# Substitutions in a minibinder against an Asp23/Gls24 family protein

The binder covered a mostly helical surface of a bacterial Asp23/Gls24 family envelope stress response protein, where aliphatic side chains and a loop tyrosine lay among acidic residues. All structures and outcomes here were computed, and no affinity was measured.

Target sequence: MNDTIAGNLHVANDVLADMVGNAALECYGVVGMAAPNAADGIAKILPASRLRRGVVVTTTEVGVHVELYVVIEYGTNINTVSQNLVDQVTFALSEYARVPLDGVEVHVQGVKVRK

Starting 91-residue minibinder: SPMPPSERNFALFIDILVDIMDEAARRLAREGRYSPAARRRYEGEFQVLVDMFRAFLERGRRRVRDPELVRRAERALDARVRRFERIARSL

Structure prediction before any mutation:
């Protein structure tokens, strides 16, 4: 694959990552997005301009695989928040992006108490 | 009545695409003169954005009930294409 084709696929995946990050912020219990390489148990919430850094979109033979890295609200059920995230992201992408999804994974990077 | 989730998602995704296209135009303006390879890369990337935007518009025409949302998105795409082409011609 030449560099031009690889670069174009990267741009499309970056757009998808921004869409996913923004959709994830609308889910109940999600405080924010966080980078996958957060330091030892302390995840910093990404600013709005950097939301895609909390989303990894990978092209597979089936379609695209999406990994979300989030900070959730203390006292919420992690499994419930994660399943709602998977459902919301799947719905948002299926409405407009029309990409085959290989899967959606949620990684909880931290928990935060909301005031 | 409140905006349906489908129309809210459409508007959100269009705003994201617009922001990225505006940044692509700024990068072309800053860097396109100094590197023919960078210019070609930015032009290719912009075409991907246009193709995605057109696909989103096609789906929006079928799902969005407020025709002004779709018309506004169409105008936004046209404006970005013209801006990018104008910058490319000025290099």
């Amino acid at each position: 694959m030449n560099d031009t084709i690889a670069g174009n696929l990267h741009v499309a995946n970056d757009v998808l990552a921004d869409m996913v990050g923004n959709a994830a912020l609308e889910c109940y219990g999600v405080v924010g997005m966080a980078a996958p390489n957060a330091a030892d148990g302390i995840a910093k919430i990404l600013p709005a301009s950097r939301l895609r850094r909390g989303v990894v979109v990978t092209t597979t033979e089936v379609g695209v695989h999406v990994e979300l890295y989030v900070v959730i609200e203390y006292g919420t059920n992690i499994n419930t928040v994660s399943q709602n995230l998977v459902d919301q992201v799947t719905f948002a992408l299926s409405e407009y992006a029309r990409v085959p999804l290989d899967g959606v994974e949620v990684h909880v990077q931290g928990v935060k108490v909301r005031k | 009545s409140p905006m349906p989730p489908s129309e809210r998602n459409f508007a959100l995704f269009i705003d994201i695409l617009v922001d990225i296209m505006d940044e692509a135009a700024r990068r072309l303006a800053r860097e396109g003169r100094y590197s023919p390879a960078a210019r070609r890369r930015y032009e290719g990337e912009f075409q991907v954005l246009v193709d995605m935007f057109r696909a989103f518009l096609e789906r929006g025409r079928r799902r969005v009930r407020d025709p002004e949302l779709v018309r506004r998105a169409e105008r936004a795409l046209d404006a970005r294409v013209r801006r990018f082409e104008r910058i490319a011609r000025s290099l």

Binder helix 1 lay along target V15, M19 and N22, helix 2 covered target N8, V11 and A12, and both reached target E95 and Y96. Each candidate was compared with the parent, the best design at that point. Residues belong to the binder unless marked as the target's.

## I16F and R63L

With I16F and R63L, predicted binding fell far below the parent's. I16 had rested against target D18, M19 and N22, while R63 hydrogen-bonded to the backbone of target E95. The candidate could not be placed reliably. A phenyl ring may have crowded position 16, but neither substitution was tested alone.

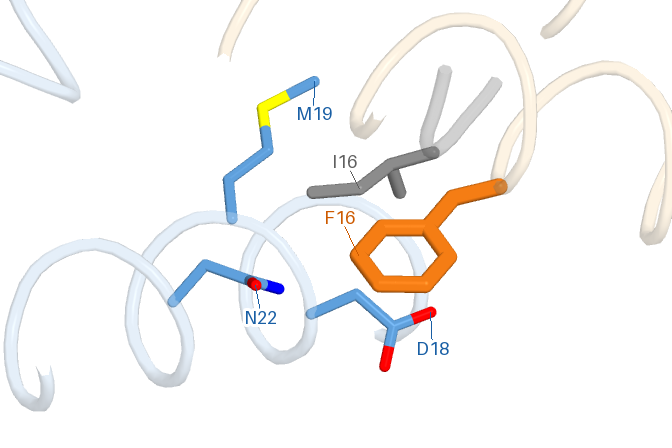
I16F beside target D18, M19 and N22, with the old side chain gray, the new one orange and target residues blue. Dashes in these pictures mark polar contacts in a single prediction; the text goes by what most predictions agree on, which may be fewer bonds.

## F10Q and M52F

The F10Q and M52F candidate was predicted to be strongly affinity-reducing. In the parent, F10 met target Y96 and M52 met target A12 and V15. No dependable complex emerged, so lost aromatic packing and a rigid ring replacing flexible methionine both remained possible causes.

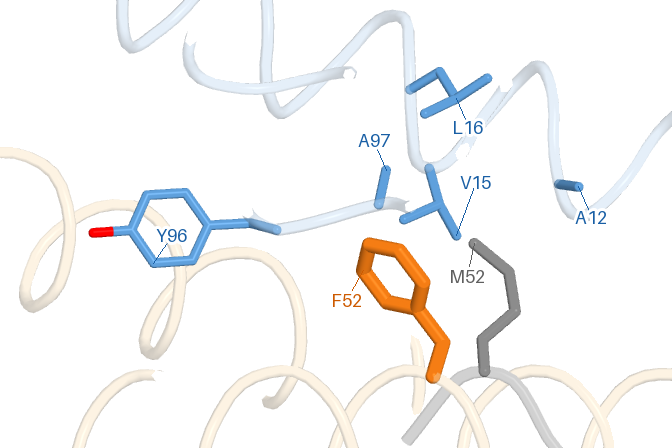
M52F with target A12, V15, L16, Y96 and A97.

## I20V and F56I

For I20V with F56I, the computed verdict was a gain. V20 still touched target V15, while I56 kept target Y96 but gave up target M19 and A97. Elsewhere, E58 formed a salt bridge with target R98. Smaller side chains may have let the helices settle differently. This candidate became the parent.

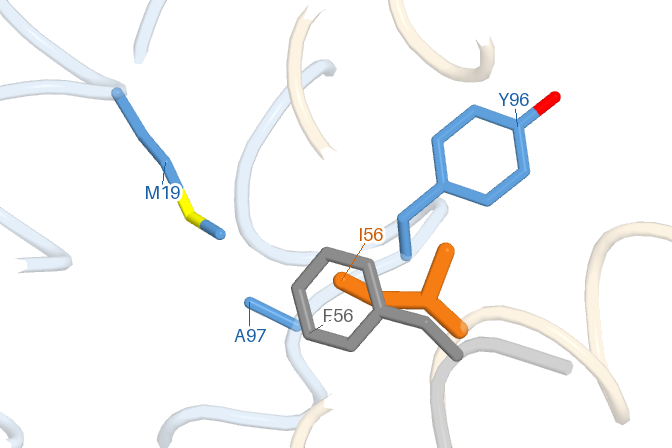
F56I near target M19, Y96 and A97.

## E7D and I56L

Relative to the parent, E7D and I56L made the modelled interaction much weaker. E7 had only grazed target Y96, whereas I56 lay against it. The candidate had no reliable binding geometry, and the earlier contacts did not explain so large an effect from conservative substitutions.

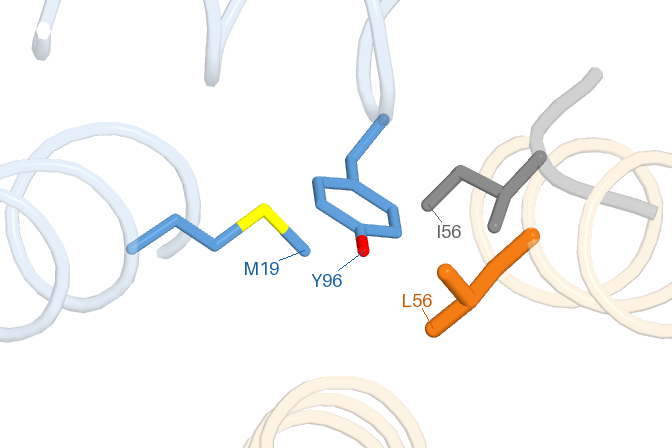
I56L beside target M19 and Y96.

## F10I and M52F

A binder carrying F10I and M52F was expected to be a far looser partner. F10 had contacted target Y96, and M52 target A12, V15 and L16; their replacements could not be located with confidence. Both M52F candidates also removed F10, so the cause stayed unresolved.

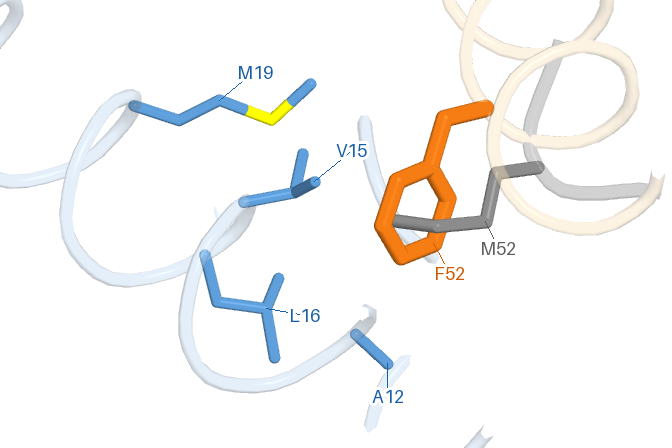
M52F facing target A12, V15, L16 and M19.

## V20M and I56A

V20M and I56A raised predicted binding far above the parent's. The longer M20 reached target D14 as well as V15, while A56 only brushed target Y96. N9 and L12 gained contact with target M19, and F13 with target V15, although L17 left target M19 and R63 lost its packing against target E95. Added reach on helix 1 and less bulk on helix 2 may together have improved the fit. Both substitutions were carried forward.

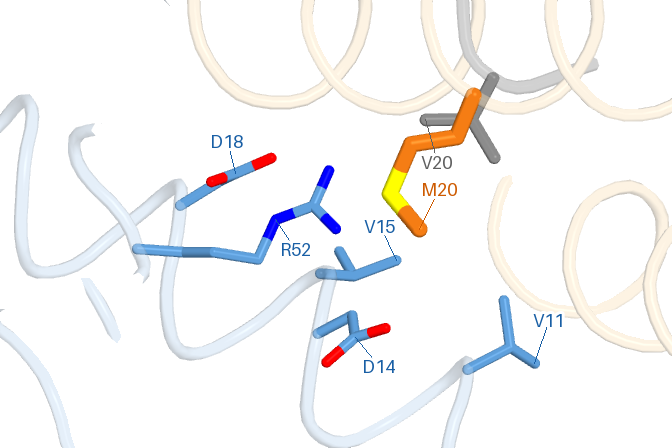
V20M among target V11, D14, V15, D18 and R52.

## L49K and R59L

L49K with R59L was classed as strongly affinity-reducing in the prediction. K49 still met target V11, placing a charge beside a nonpolar side chain, plausibly at a cost. L59 lost the arginine's hydrogen bond to the backbone of target E95. S6 also lost hydrogen bonds to target E95 and Y96, and N9 its bond to target E95.

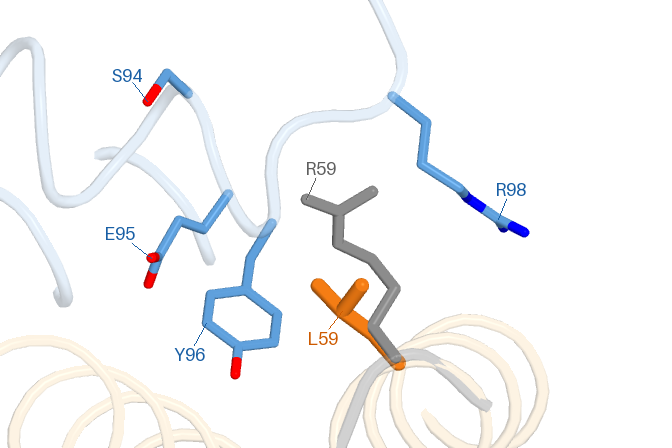
R59L near target S94, E95, Y96 and R98.

## F13R

F13R alone produced a large computed loss. F13 had spanned target V15, M19, Y96 and A97, joining the helix and loop portions of the site. No trustworthy arrangement was obtained with arginine, probably because this hydrophobic patch could not compensate for burying a charge.

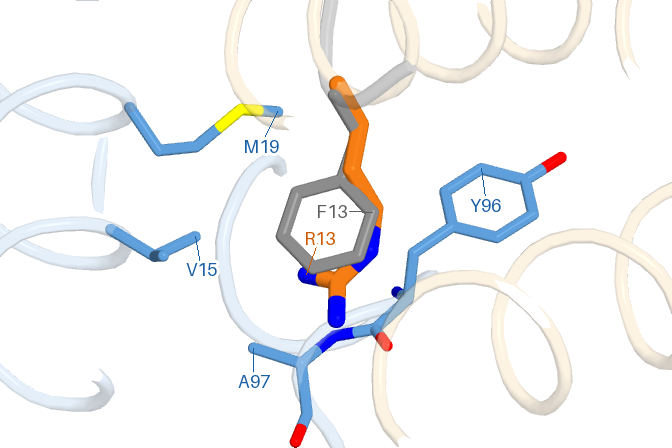
F13R laid onto the earlier design's pose, with target V15, M19, Y96 and A97.

## R59A

Compared with the parent, R59A made the predicted interaction stronger. R59 had hydrogen-bonded to the backbone of target E95 but sat close to the positive charge of target R98. A59 retained only the contact with target Y96. Relief of repulsion or crowding apparently outweighed the lost bond, and R59A joined the parent.

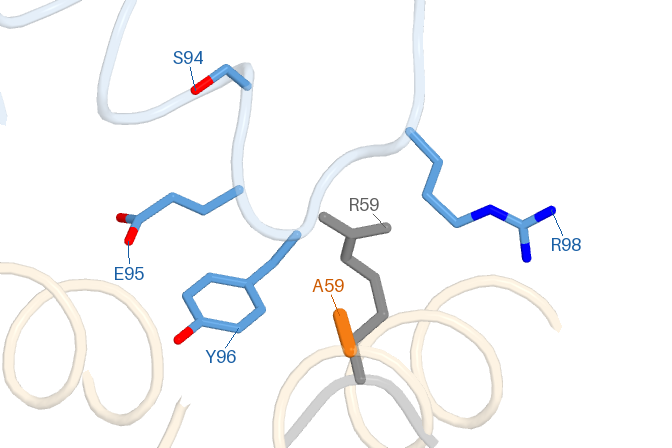
R59A beside target S94, E95, Y96 and R98.

## P5M and R40N

Introducing P5M and R40N was expected to leave the binder about as tight a partner. M5 settled against target F91, which proline had only skimmed, and N40 lost a marginal contact with target T4. These peripheral changes seemed to matter little, and neither was kept.

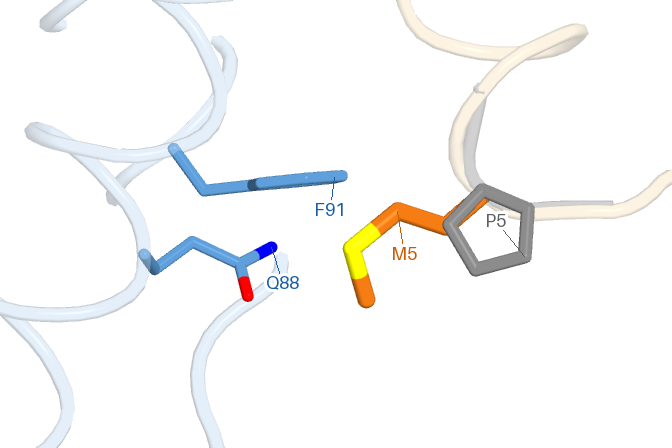
P5M near target Q88 and F91.

## E45H and A55Q

With E45H and A55Q, predicted binding stayed roughly level. H45 met target V11 as glutamate had, and Q55 made only glancing contact with target Y96, A97 and R98. V48 lost contact with target V11 at no evident net cost. The parent was retained.

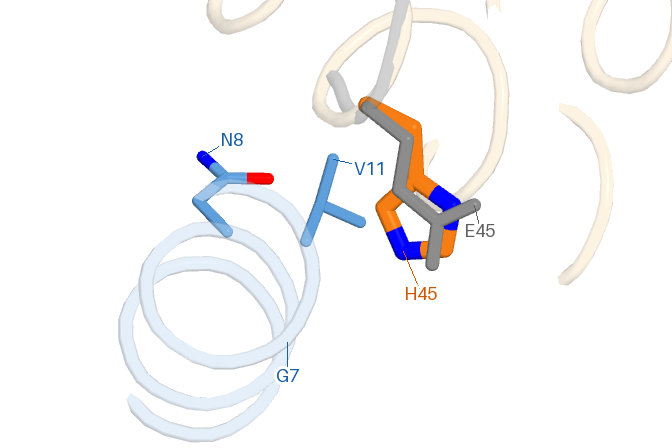
E45H with target G7, N8 and V11.

## E45D

E45D was predicted to be essentially affinity-neutral and was not adopted. The shorter aspartate still reached target V11. Together with the histidine result, this suggested that position 45 needed no particular length or charge.

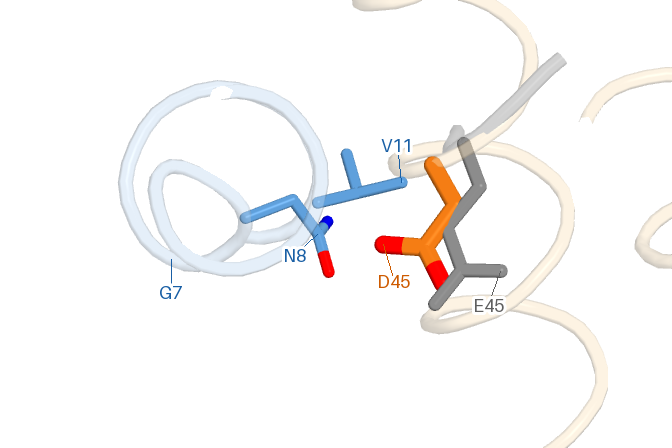
E45D with target G7, N8 and V11.

## S6L and R40L

The computed verdict on S6L with R40L was neutral. L6 exchanged serine's side-chain hydrogen bonds for packing against target F91 and E95, keeping the backbone bond to target Y96. N9 lost its bond to target E95, and L40 stayed at the fringe near target T4. New packing may have offset the polar losses. The parent was unchanged.

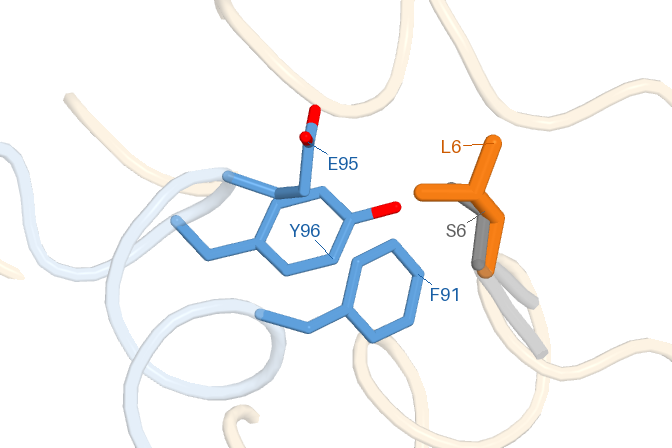
S6L beside target F91, E95 and Y96.

## R41V and V48I

R41V and V48I made the modelled interaction neither clearly stronger nor weaker. I48 covered target N8, V11 and A12 just as valine had, and V41 only grazed target D3, T4 and N8. The extra carbon at position 48 appeared tolerated, but neither substitution was kept.

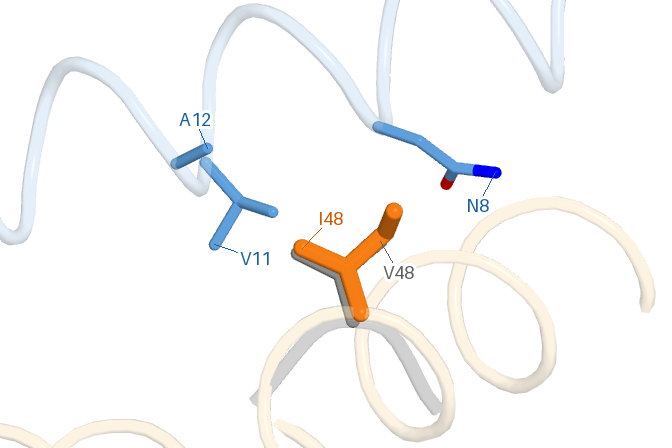
V48I facing target N8, V11 and A12.

## R8E and L12F

With R8E and L12F, the binder was expected to be a looser partner. Reversing the charge at position 8 removed the salt bridge to target E26, whereas F12 kept leucine's contacts with target M19 and N22. The lost ion pair was a plausible cause, though it was not isolated.

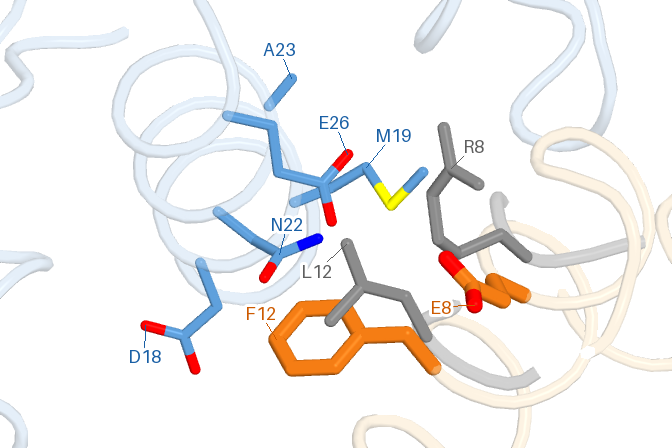
L12F and R8E with target D18, M19, N22, A23 and E26.

## G60I

G60I sent predicted binding sharply down. Like glycine, I60 scarcely met target Y96, yet S6 lost hydrogen bonds to target E95 and Y96, and R8 lost its salt bridge to target E26. These remote losses suggested that a branched side chain on helix 2 had shifted the seating of helix 1.

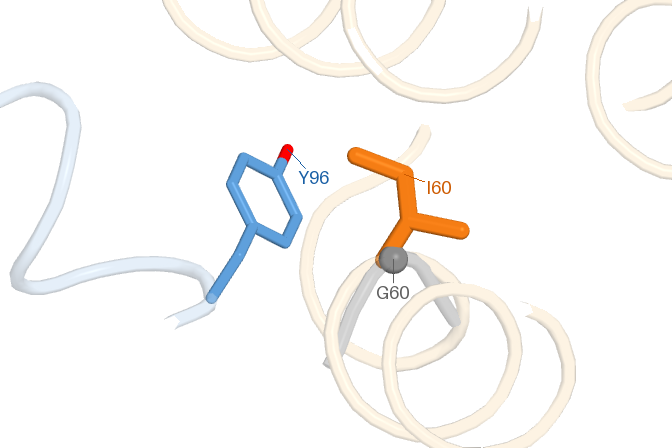
G60I near target Y96.

## S6E and M20Q

S6E with M20Q was predicted to be affinity-reducing. E6 lost serine's side-chain hydrogen bonds and brought a negative charge close to target E95. The polar Q20 made only faint contact with target D14 and V15, where methionine had packed. Either change could have contributed.

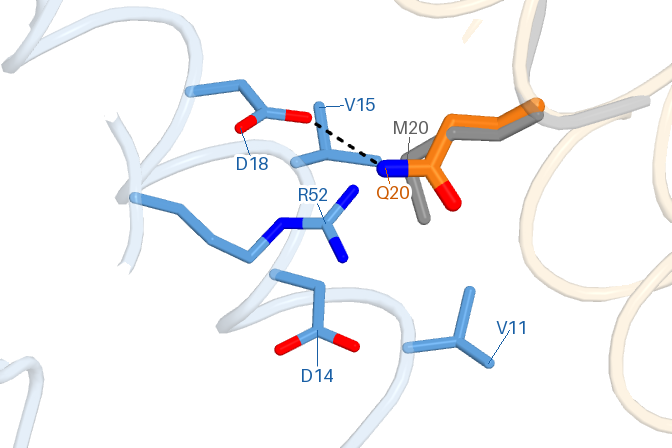
M20Q among target V11, D14, V15, D18 and R52.

## F10I and A59F

F10I with A59F returned a large computed loss. F10 and A59 had both lain against target Y96, and the candidate yielded no credible complex. Removing one ring and adding another may have disrupted the fit around that tyrosine.

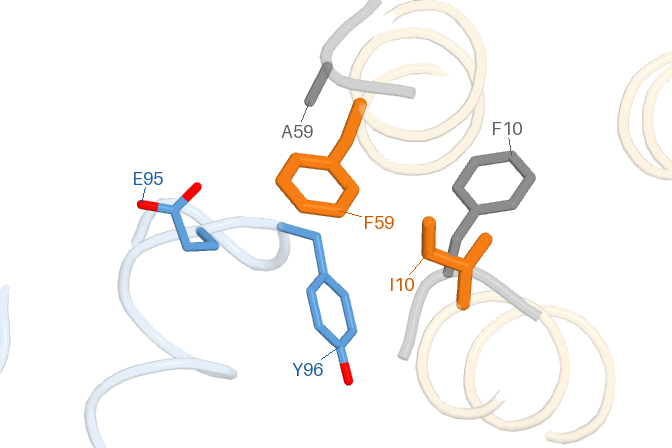
A59F and F10I beside target E95 and Y96.

## The best design and what the target favored

The best design was the R59A candidate, which differed from the start by I20M, F56A and R59A. Its predicted binding was far better than the starting design's, and its interface was modelled with confidence.

Final sequence: SPMPPSERNFALFIDILVDMMDEAARRLAREGRYSPAARRRYEGEFQVLVDMFRAALEAGRRRVRDPELVRRAERALDARVRRFERIARSL

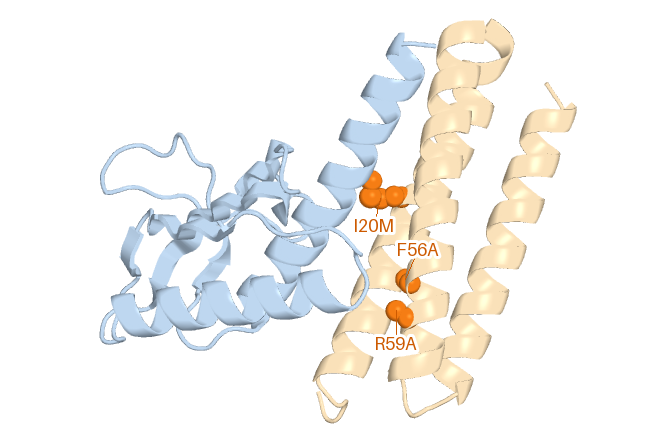
The final complex, with the target pale blue, the binder pale orange and side chains that differ from the start as orange spheres.

The predictions favored a nonpolar core. On helix 1, aromatic F13 bridged target V15, M19, Y96 and A97, flanked by F10, L12, I16, L17 and a long, flexible M20. On helix 2, V48, L49 and M52 covered target V11, A12 and V15. Near target Y96, small residues were favored on helix 2: alanine at 59, glycine at 60 and, on evidence from paired substitutions only, alanine at 56.

At the rim, R8 and R63 paired with target E26 and E95 respectively, and S6 and N9 supplied hydrogen bonds, although leucine was tolerated at position 6. Positions 5, 40, 41, 45 and 55 accepted the substitutions tried.

The predictions argued most directly against arginine at 13 or 59 and bulk at 60. Paired substitutions also cautioned against replacing F10, adding rings at 16, 52 or 59, placing polar or charged side chains at 20 or 49, and setting acidic residues opposite target E26 or E95.